# Shaping a minibinder for the biofilm growth-associated repressor

The target is the biofilm growth-associated repressor from Rhodobacterales, possibly a single domain of it: MAKNAENAAAYLKTLAHSGRLMILCHIGSGEKSVSELEEILDLRQAAVSQMLARLREEGLVSTRREGKTIYYSLADDNTSQVISLLYALFCGPQPE

The starting minibinder has 78 residues: SPNYGSPRRFKEVMVRLFLVILNMLGEKVDADVEKEGEKLVDEIHPKYAVNGRADFLSFFDAFEEVFKEYFKLKAARQ

Predicted structure:
Amino acid sequence: MAKNAENAAAYLKTLAHSGRLMILCHIGSGEKSVSELEEILDLRQAAVSQMLARLREEGLVSTRREGKTIYYSLADDNTSQVISLLYALFCGPQPE
Amino acid sequence: SPNYGSPRRFKEVMVRLFLVILNMLGEKVDADVEKEGEKLVDEIHPKYAVNGRADFLSFFDAFEEVFKEYFKLKAARQ
Repeated sequence: MAKNAENAAAYLKTLAHSGRLMILCHIGSGEKSVSELEEILDLRQAAVSQMLARLREEGLVSTRREGKTIYYSLADDNTSQVISLLYALFCGPQPE
Repeated sequence: SPNYGSPRRFKEVMVRLFLVILNMLGEKVDADVEKEGEKLVDEIHPKYAVNGRADFLSFFDAFEEVFKEYFKLKAARQ
């Protein structure tokens, strides 16, 4: 169906960005705040926030508020499975 | 640990990702869909690969073409 092809393309375009994929790979091991991601990726708050906004818009991340801090995690098990497979190819250490 | 570095392993990961994403989109995934995914990956992946491996962006370009061709063929069968 045309709608499913468009949904697949949008999903892939969201993943086809090194910064966004690196965010997903890092939060796959546990939730992270914007500040933690800034430090891990060596990027400014605005850049991290824009990437997270795109990921949230596409439904790849969930949020949890703790006081003034927002923590991001992978949205669901399907997303975790996708990221786990991509991690092995592009984000992880060398195979044993 | 699984070895994802070989060209054969890259295509196997592509097929697995294809099936997971189809399932997320609400498509029925069975043995026939899996065989079609394998065929499409085998046909399309080499167009983007260098030494049997696609780089980061070429991987997603190949993958997008697999999805486009799959839905095109599915529509033609109705």

The site is largely helical and hydrophobic. One stretch of the target contributes Asn4, Ala8, Tyr11, Leu12 and Ala16, and another contributes Val82, Leu85, Leu86, Leu89 and Phe90. The binder meets them with mostly aliphatic side chains from helix 1 and a row of phenylalanines from helix 3.

Every structure and change in binding here comes from computation, not measurement. Each design makes one or more swaps in the parent sequence, meaning the best binder so far, and those swaps carry forward only if the design ranks higher.

## The helices facing target Ala8 and Leu12

Q: How does F67W, in helix 3, rate as a change to binding?

A: Neutral, the prediction suggests. Binder Phe67 rests against target Ala8 and Leu12, while the larger tryptophan keeps only Ala8. Helix 1 also loses some contacts and gains another, so the extra bulk seems to rearrange the fit without improving it.

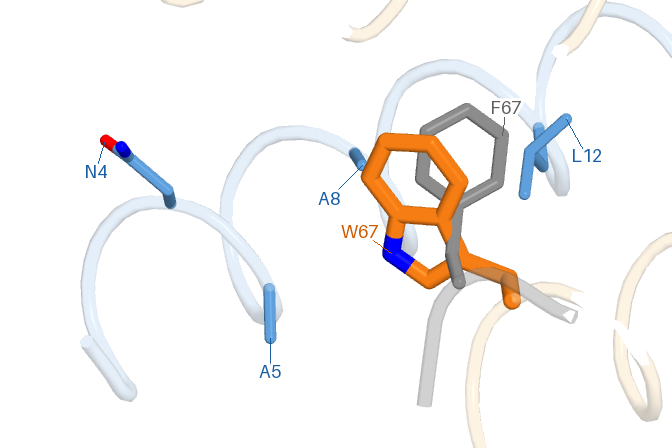
F67W, with the old side chain in gray, the new one in orange, and target Asn4, Ala5, Ala8 and Leu12 in blue. Only one of the repeated predictions is pictured each time, with dashes for its possible hydrogen bonds; the text goes by what most predictions agree on, which may be fewer bonds.

Q: Does L25V give better affinity than the parent sequence has?

A: Yes, predicted affinity is better. At the end of helix 1, binder Leu25 touches target Asn7 and Ala8. Valine keeps both and adds target Asn4, which binder Glu27 now leans on too. A closer fit around Asn4 may outweigh the contacts lost from helix 3. L25V carries forward.

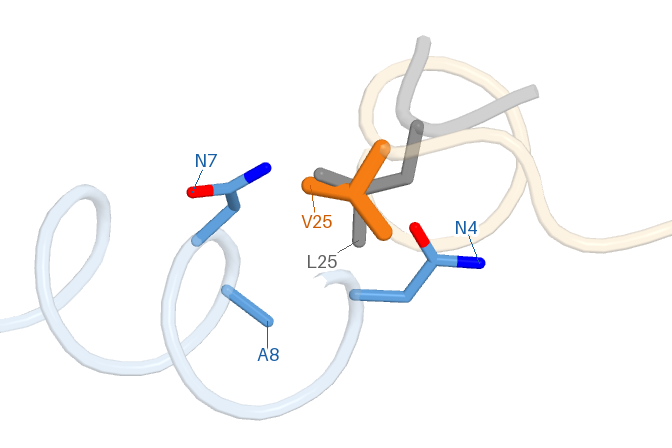
L25V beside target Asn4, Asn7 and Ala8.

Q: Would R9Q/F63L tighten or loosen the grip on the target?

A: Tighten it, according to the model. In helix 1, Gln9 gives up arginine's hydrogen bond to the backbone of target Ala88 but stays against Leu89. In helix 3, Leu63 touches target Leu12 as phenylalanine does, and binder Tyr4 gains target Gln94. Neither swap can take the credit alone, and both join the parent sequence.

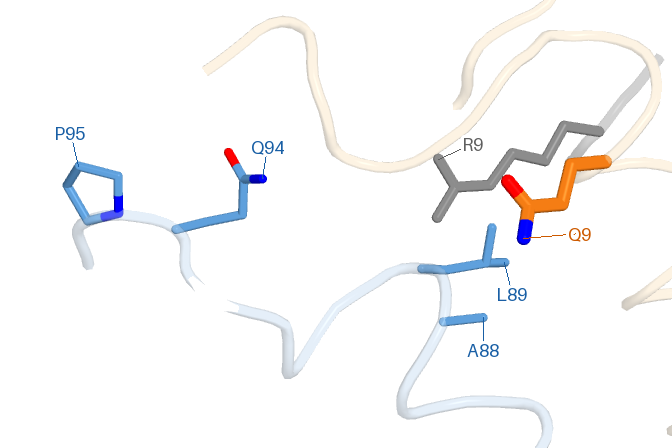
R9Q with target Ala88, Leu89, Gln94 and Pro95.

## Helix 1 and the binder's loops

Q: What happens to binding when the binder carries Y4W?

A: Predicted binding stays level. In the binder's opening loop, Tyr4 touches target Leu89 and Gln94, whereas tryptophan lies against Ala88 and Pro95. It looks like an even trade.

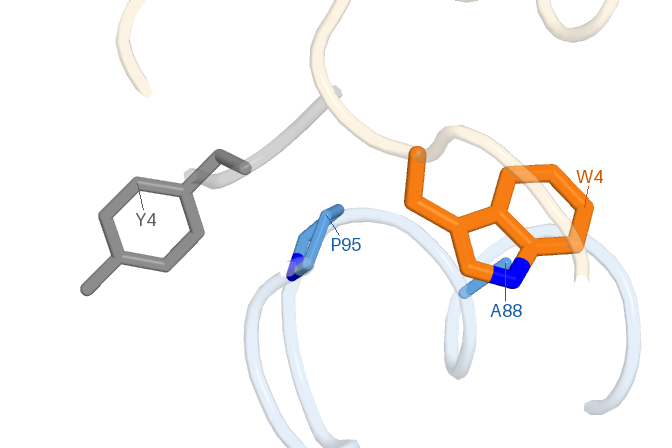
Y4W near target Ala88 and Pro95, with the old binder laid onto the new pose.

Q: Would V20I/V25L be preferred over the parent sequence?

A: No, neither is predicted to bind better. Binder Val20 rests on target Gln81, while isoleucine only grazes that area, and restoring Leu25 removes a backbone hydrogen bond to target Asn4. Binder Glu64 gains target Ala9, but the contacts do not clearly explain why undoing L25V costs so little here.

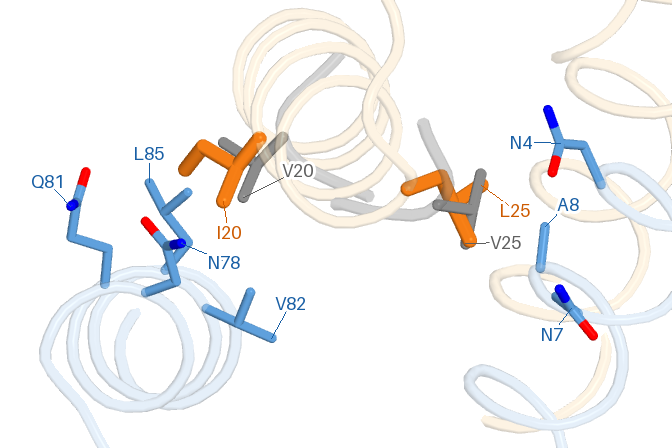
V20I/V25L with target Asn4, Asn7, Ala8, Asn78, Gln81, Val82 and Leu85.

Q: How does F10W/V25N rate as a modification?

A: Most likely neutral, by prediction. Binder Phe10 contacts target Leu89 and Phe90, but tryptophan just brushes Leu89. At the other end of helix 1, Asn25 loses valine's packing and backbone hydrogen bond. New helix 3 contacts with target Ala9 and Ala16 may compensate.

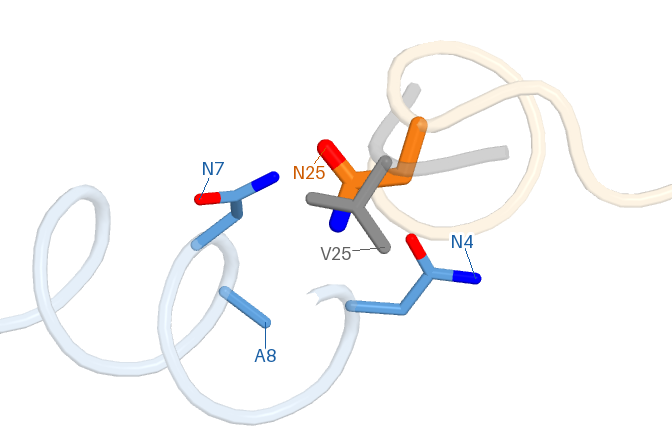
V25N beside target Asn4, Asn7 and Ala8.

Q: Does V20I alone improve on the parent sequence's affinity?

A: No, computed affinity is about equal. With one more carbon, the side chain shifts from target Gln81 to Val82, exchanging one neighbor for another.

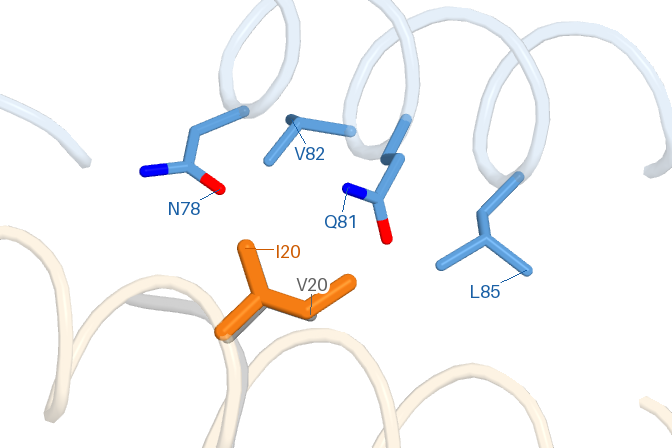
V20I among target Asn78, Gln81, Val82 and Leu85.

Q: Would F10I strengthen or weaken the binder's hold?

A: Likely neither, in the model. Isoleucine loses the ring's contact with target Phe90 and hardly reaches Leu89, which suggests that aromatic packing at binder position 10 adds little overall.

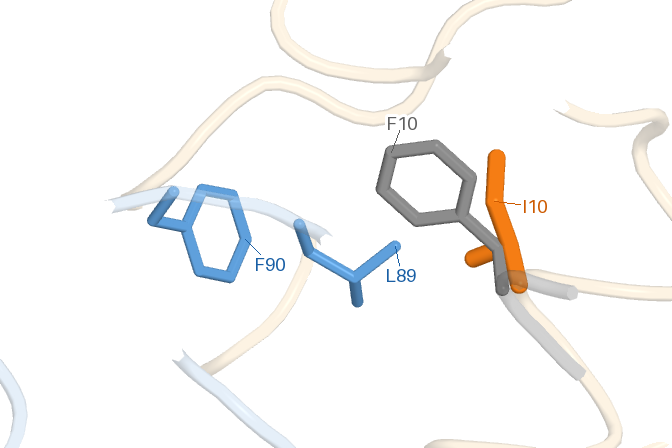
F10I next to target Leu89 and Phe90.

Q: What does D55M do to binding?

A: Binding is expected to stay level. Binder Asp55, in the loop before helix 3, only skims target Phe90. Methionine finds no lasting partner on the target, so its hydrophobic surface appears to go unused.

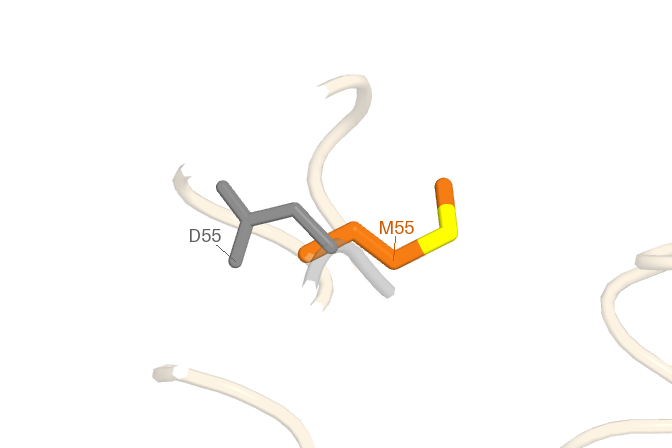
D55M, with no target residue close enough to draw.

Q: Would F10Q be favored over the parent sequence for engaging the target?

A: Yes, it is predicted to bind better. Glutamine keeps target Leu89 but lets go of Phe90, and binder Tyr4 loses target Gln94. These losses do not explain the gain, though a flexible side chain with a polar tip may suit this spot better than a hydrophobic one. F10Q carries forward.

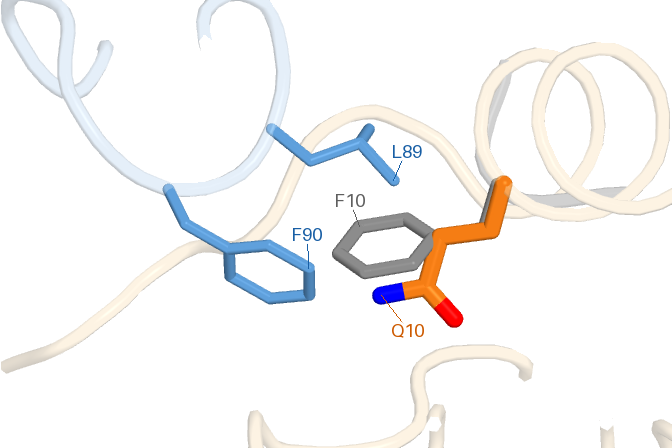
F10Q next to target Leu89 and Phe90.

## Across the binder's three helices

Q: How does F60V rate for binding?

A: Probably neutral, as modelled. Binder Phe60 spans target Leu12, Leu15, Ala16 and Leu86, while the small valine reaches only Ala16. Nearby, binder Phe56 leaves target Ala16 and His17 for Leu15 and Leu86, plausibly filling the vacated space.

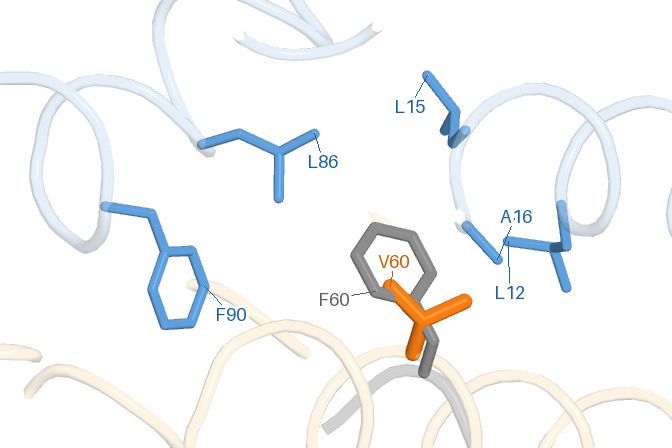
F60V among target Leu12, Leu15, Ala16, Leu86 and Phe90.

Q: Does R16E bring better affinity than the parent sequence?

A: No, predicted affinity is much the same. Both side chains lie against target Leu85 from helix 1. Since the charge reverses without apparent cost, the contact probably relies on their carbon stems.

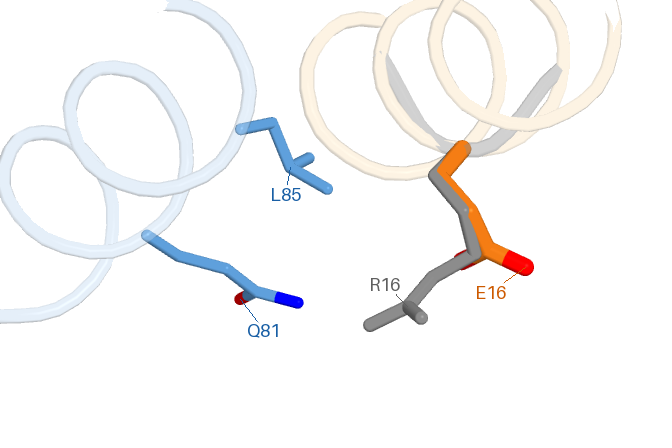
R16E with target Gln81 and Leu85.

Q: Would V33T tighten or loosen the grip?

A: Neither, the prediction says. Binder position 33 is in helix 2, where neither valine nor the similarly shaped, more polar threonine keeps in touch with the target.

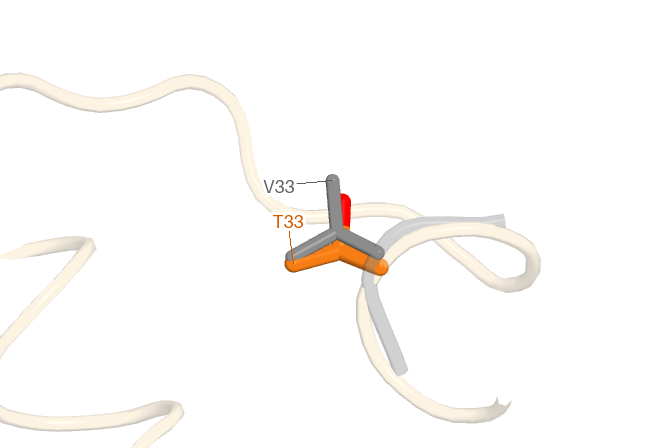
V33T, with no target residue near enough to show.

## The patch around target Val82

Q: What happens to binding with V20I, now that the parent sequence carries Gln10?

A: Modelled binding again holds level. Binder Val20 now touches both target Gln81 and Val82, and isoleucine keeps only Val82. Valine seems to be large enough already.

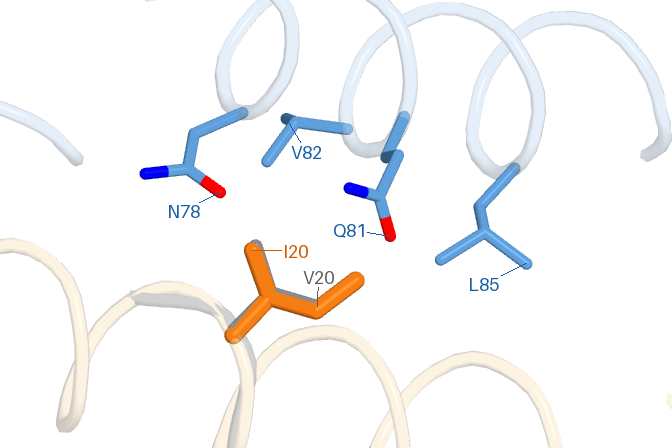
V20I facing target Asn78, Gln81, Val82 and Leu85.

Q: Would L17K be preferred over the parent sequence?

A: No, the parent sequence is predicted to bind far better. From the middle of helix 1, Leu17 nestles among target Val82, Leu85 and Leu86. With lysine, the binder cannot be placed reliably on the target at all. The likely reason is the cost of burying a charge among hydrophobic side chains.

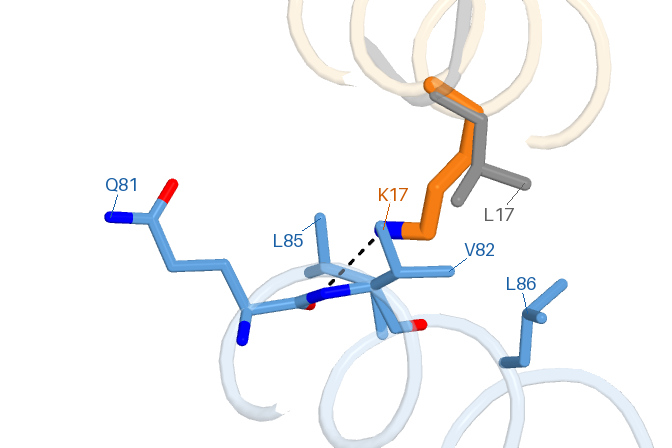
L17K with target Gln81, Val82, Leu85 and Leu86.

## Along the target's N-terminal stretch

Q: How does V25D/F56M rate as a change to binding?

A: Neutral, going by the prediction. In helix 3, Met56 keeps phenylalanine's contacts with target Ala16, His17, Ser18, Leu21 and Phe90, so a flexible hydrophobic chain can apparently cover the same ground. Binder Asp25 loses the backbone hydrogen bond and only grazes target Asn4 and Asn7. New contacts with target Ala9 and Ala16 may offset that.

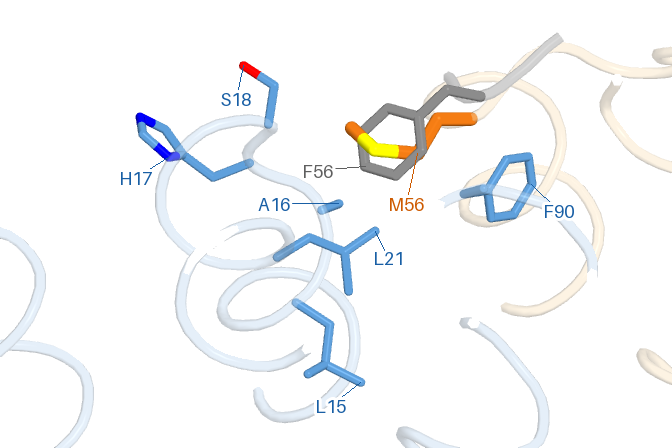
F56M among target Leu15, Ala16, His17, Ser18, Leu21 and Phe90.

Q: Does Q9R/V25F raise affinity above that of the parent sequence?

A: No, expected affinity is about equal. Binder Arg9 touches target Leu89 as glutamine does. Binder Phe25 keeps the backbone hydrogen bond to target Asn4 but trades packing there for Tyr11, with no evident net gain for the pair.

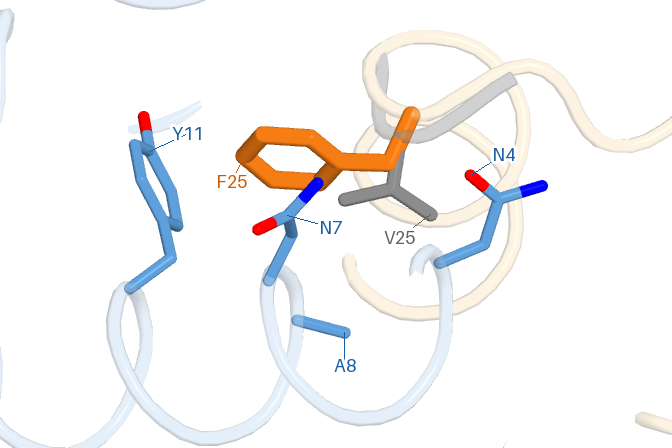
V25F beside target Asn4, Asn7, Ala8 and Tyr11.

Q: Would I21L tighten or loosen the hold on the target?

A: Loosen it, the model predicts. Binder Ile21, in helix 1, sits against target Ala8 and Tyr11, while leucine meets Tyr11 and Leu12. Binder Val20 also loses target Val82, and binder Glu27 its packing against target Asn4. Moving the side chain's branch point seems to disturb the fit along the helix.

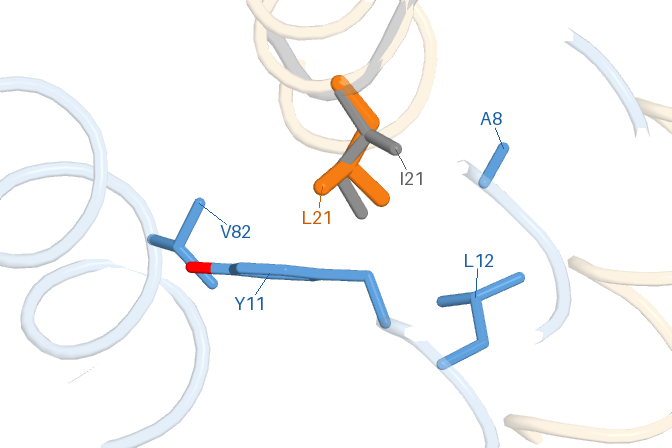
I21L with target Ala8, Tyr11, Leu12 and Val82.

Q: What happens to binding when the binder carries Q78K?

A: Computed binding stays about level. Gln78, at the binder's C-terminus, touches target Met1, and lysine makes no stable contact. A meeting between two chain ends probably contributes little.

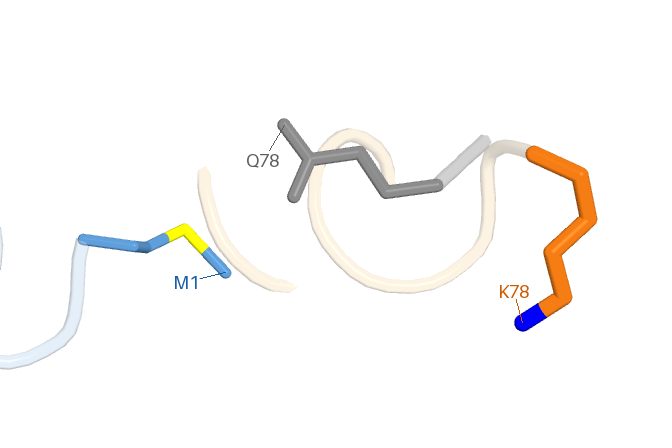
Q78K near target Met1.

## The whole interface

The best design carries R9Q/F10Q/L25V/F63L. It is predicted to bind far better than the starting minibinder, with a confidently modelled interface.

Its sequence is: SPNYGSPRQQKEVMVRLFLVILNMVGEKVDADVEKEGEKLVDEIHPKYAVNGRADFLSFFDALEEVFKEYFKLKAARQ

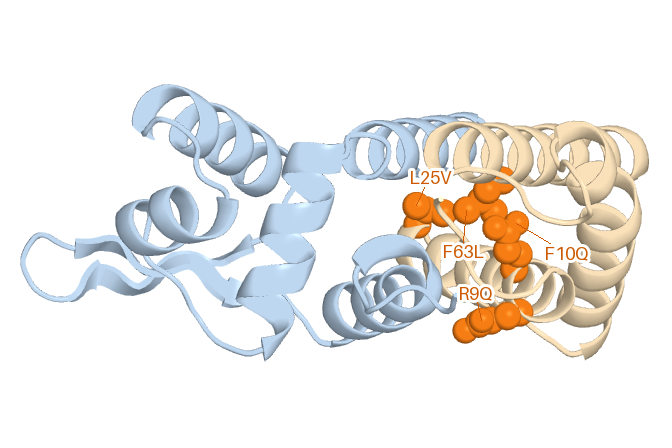
The final complex, with the target in pale blue, the binder in pale orange and the side chains that differ from the start as orange spheres.

The predictions favor a hydrophobic center with carefully shaped side chains on binder helix 1. The clearest preferences are leucine at position 17, against target Val82, Leu85 and Leu86, and isoleucine at 21, against target Ala8 and Tyr11. Helix 3 supplies broad hydrophobic cover through Phe56, Phe59, Phe60, Leu63, Phe67 and Phe71, and is more forgiving about size where it is varied.

Toward the ends of helix 1, the predictions favor glutamine at 10, beside target Leu89, and valine at 25, beside target Asn4, although several other residues at 25 hold level in paired swaps. Binder Gln9 and Leu63 are supported only as a pair. Larger side chains at binder positions 4, 20 and 67 bring no predicted benefit. The swaps to avoid are leucine at 21 and, above all, a charged residue such as lysine at 17.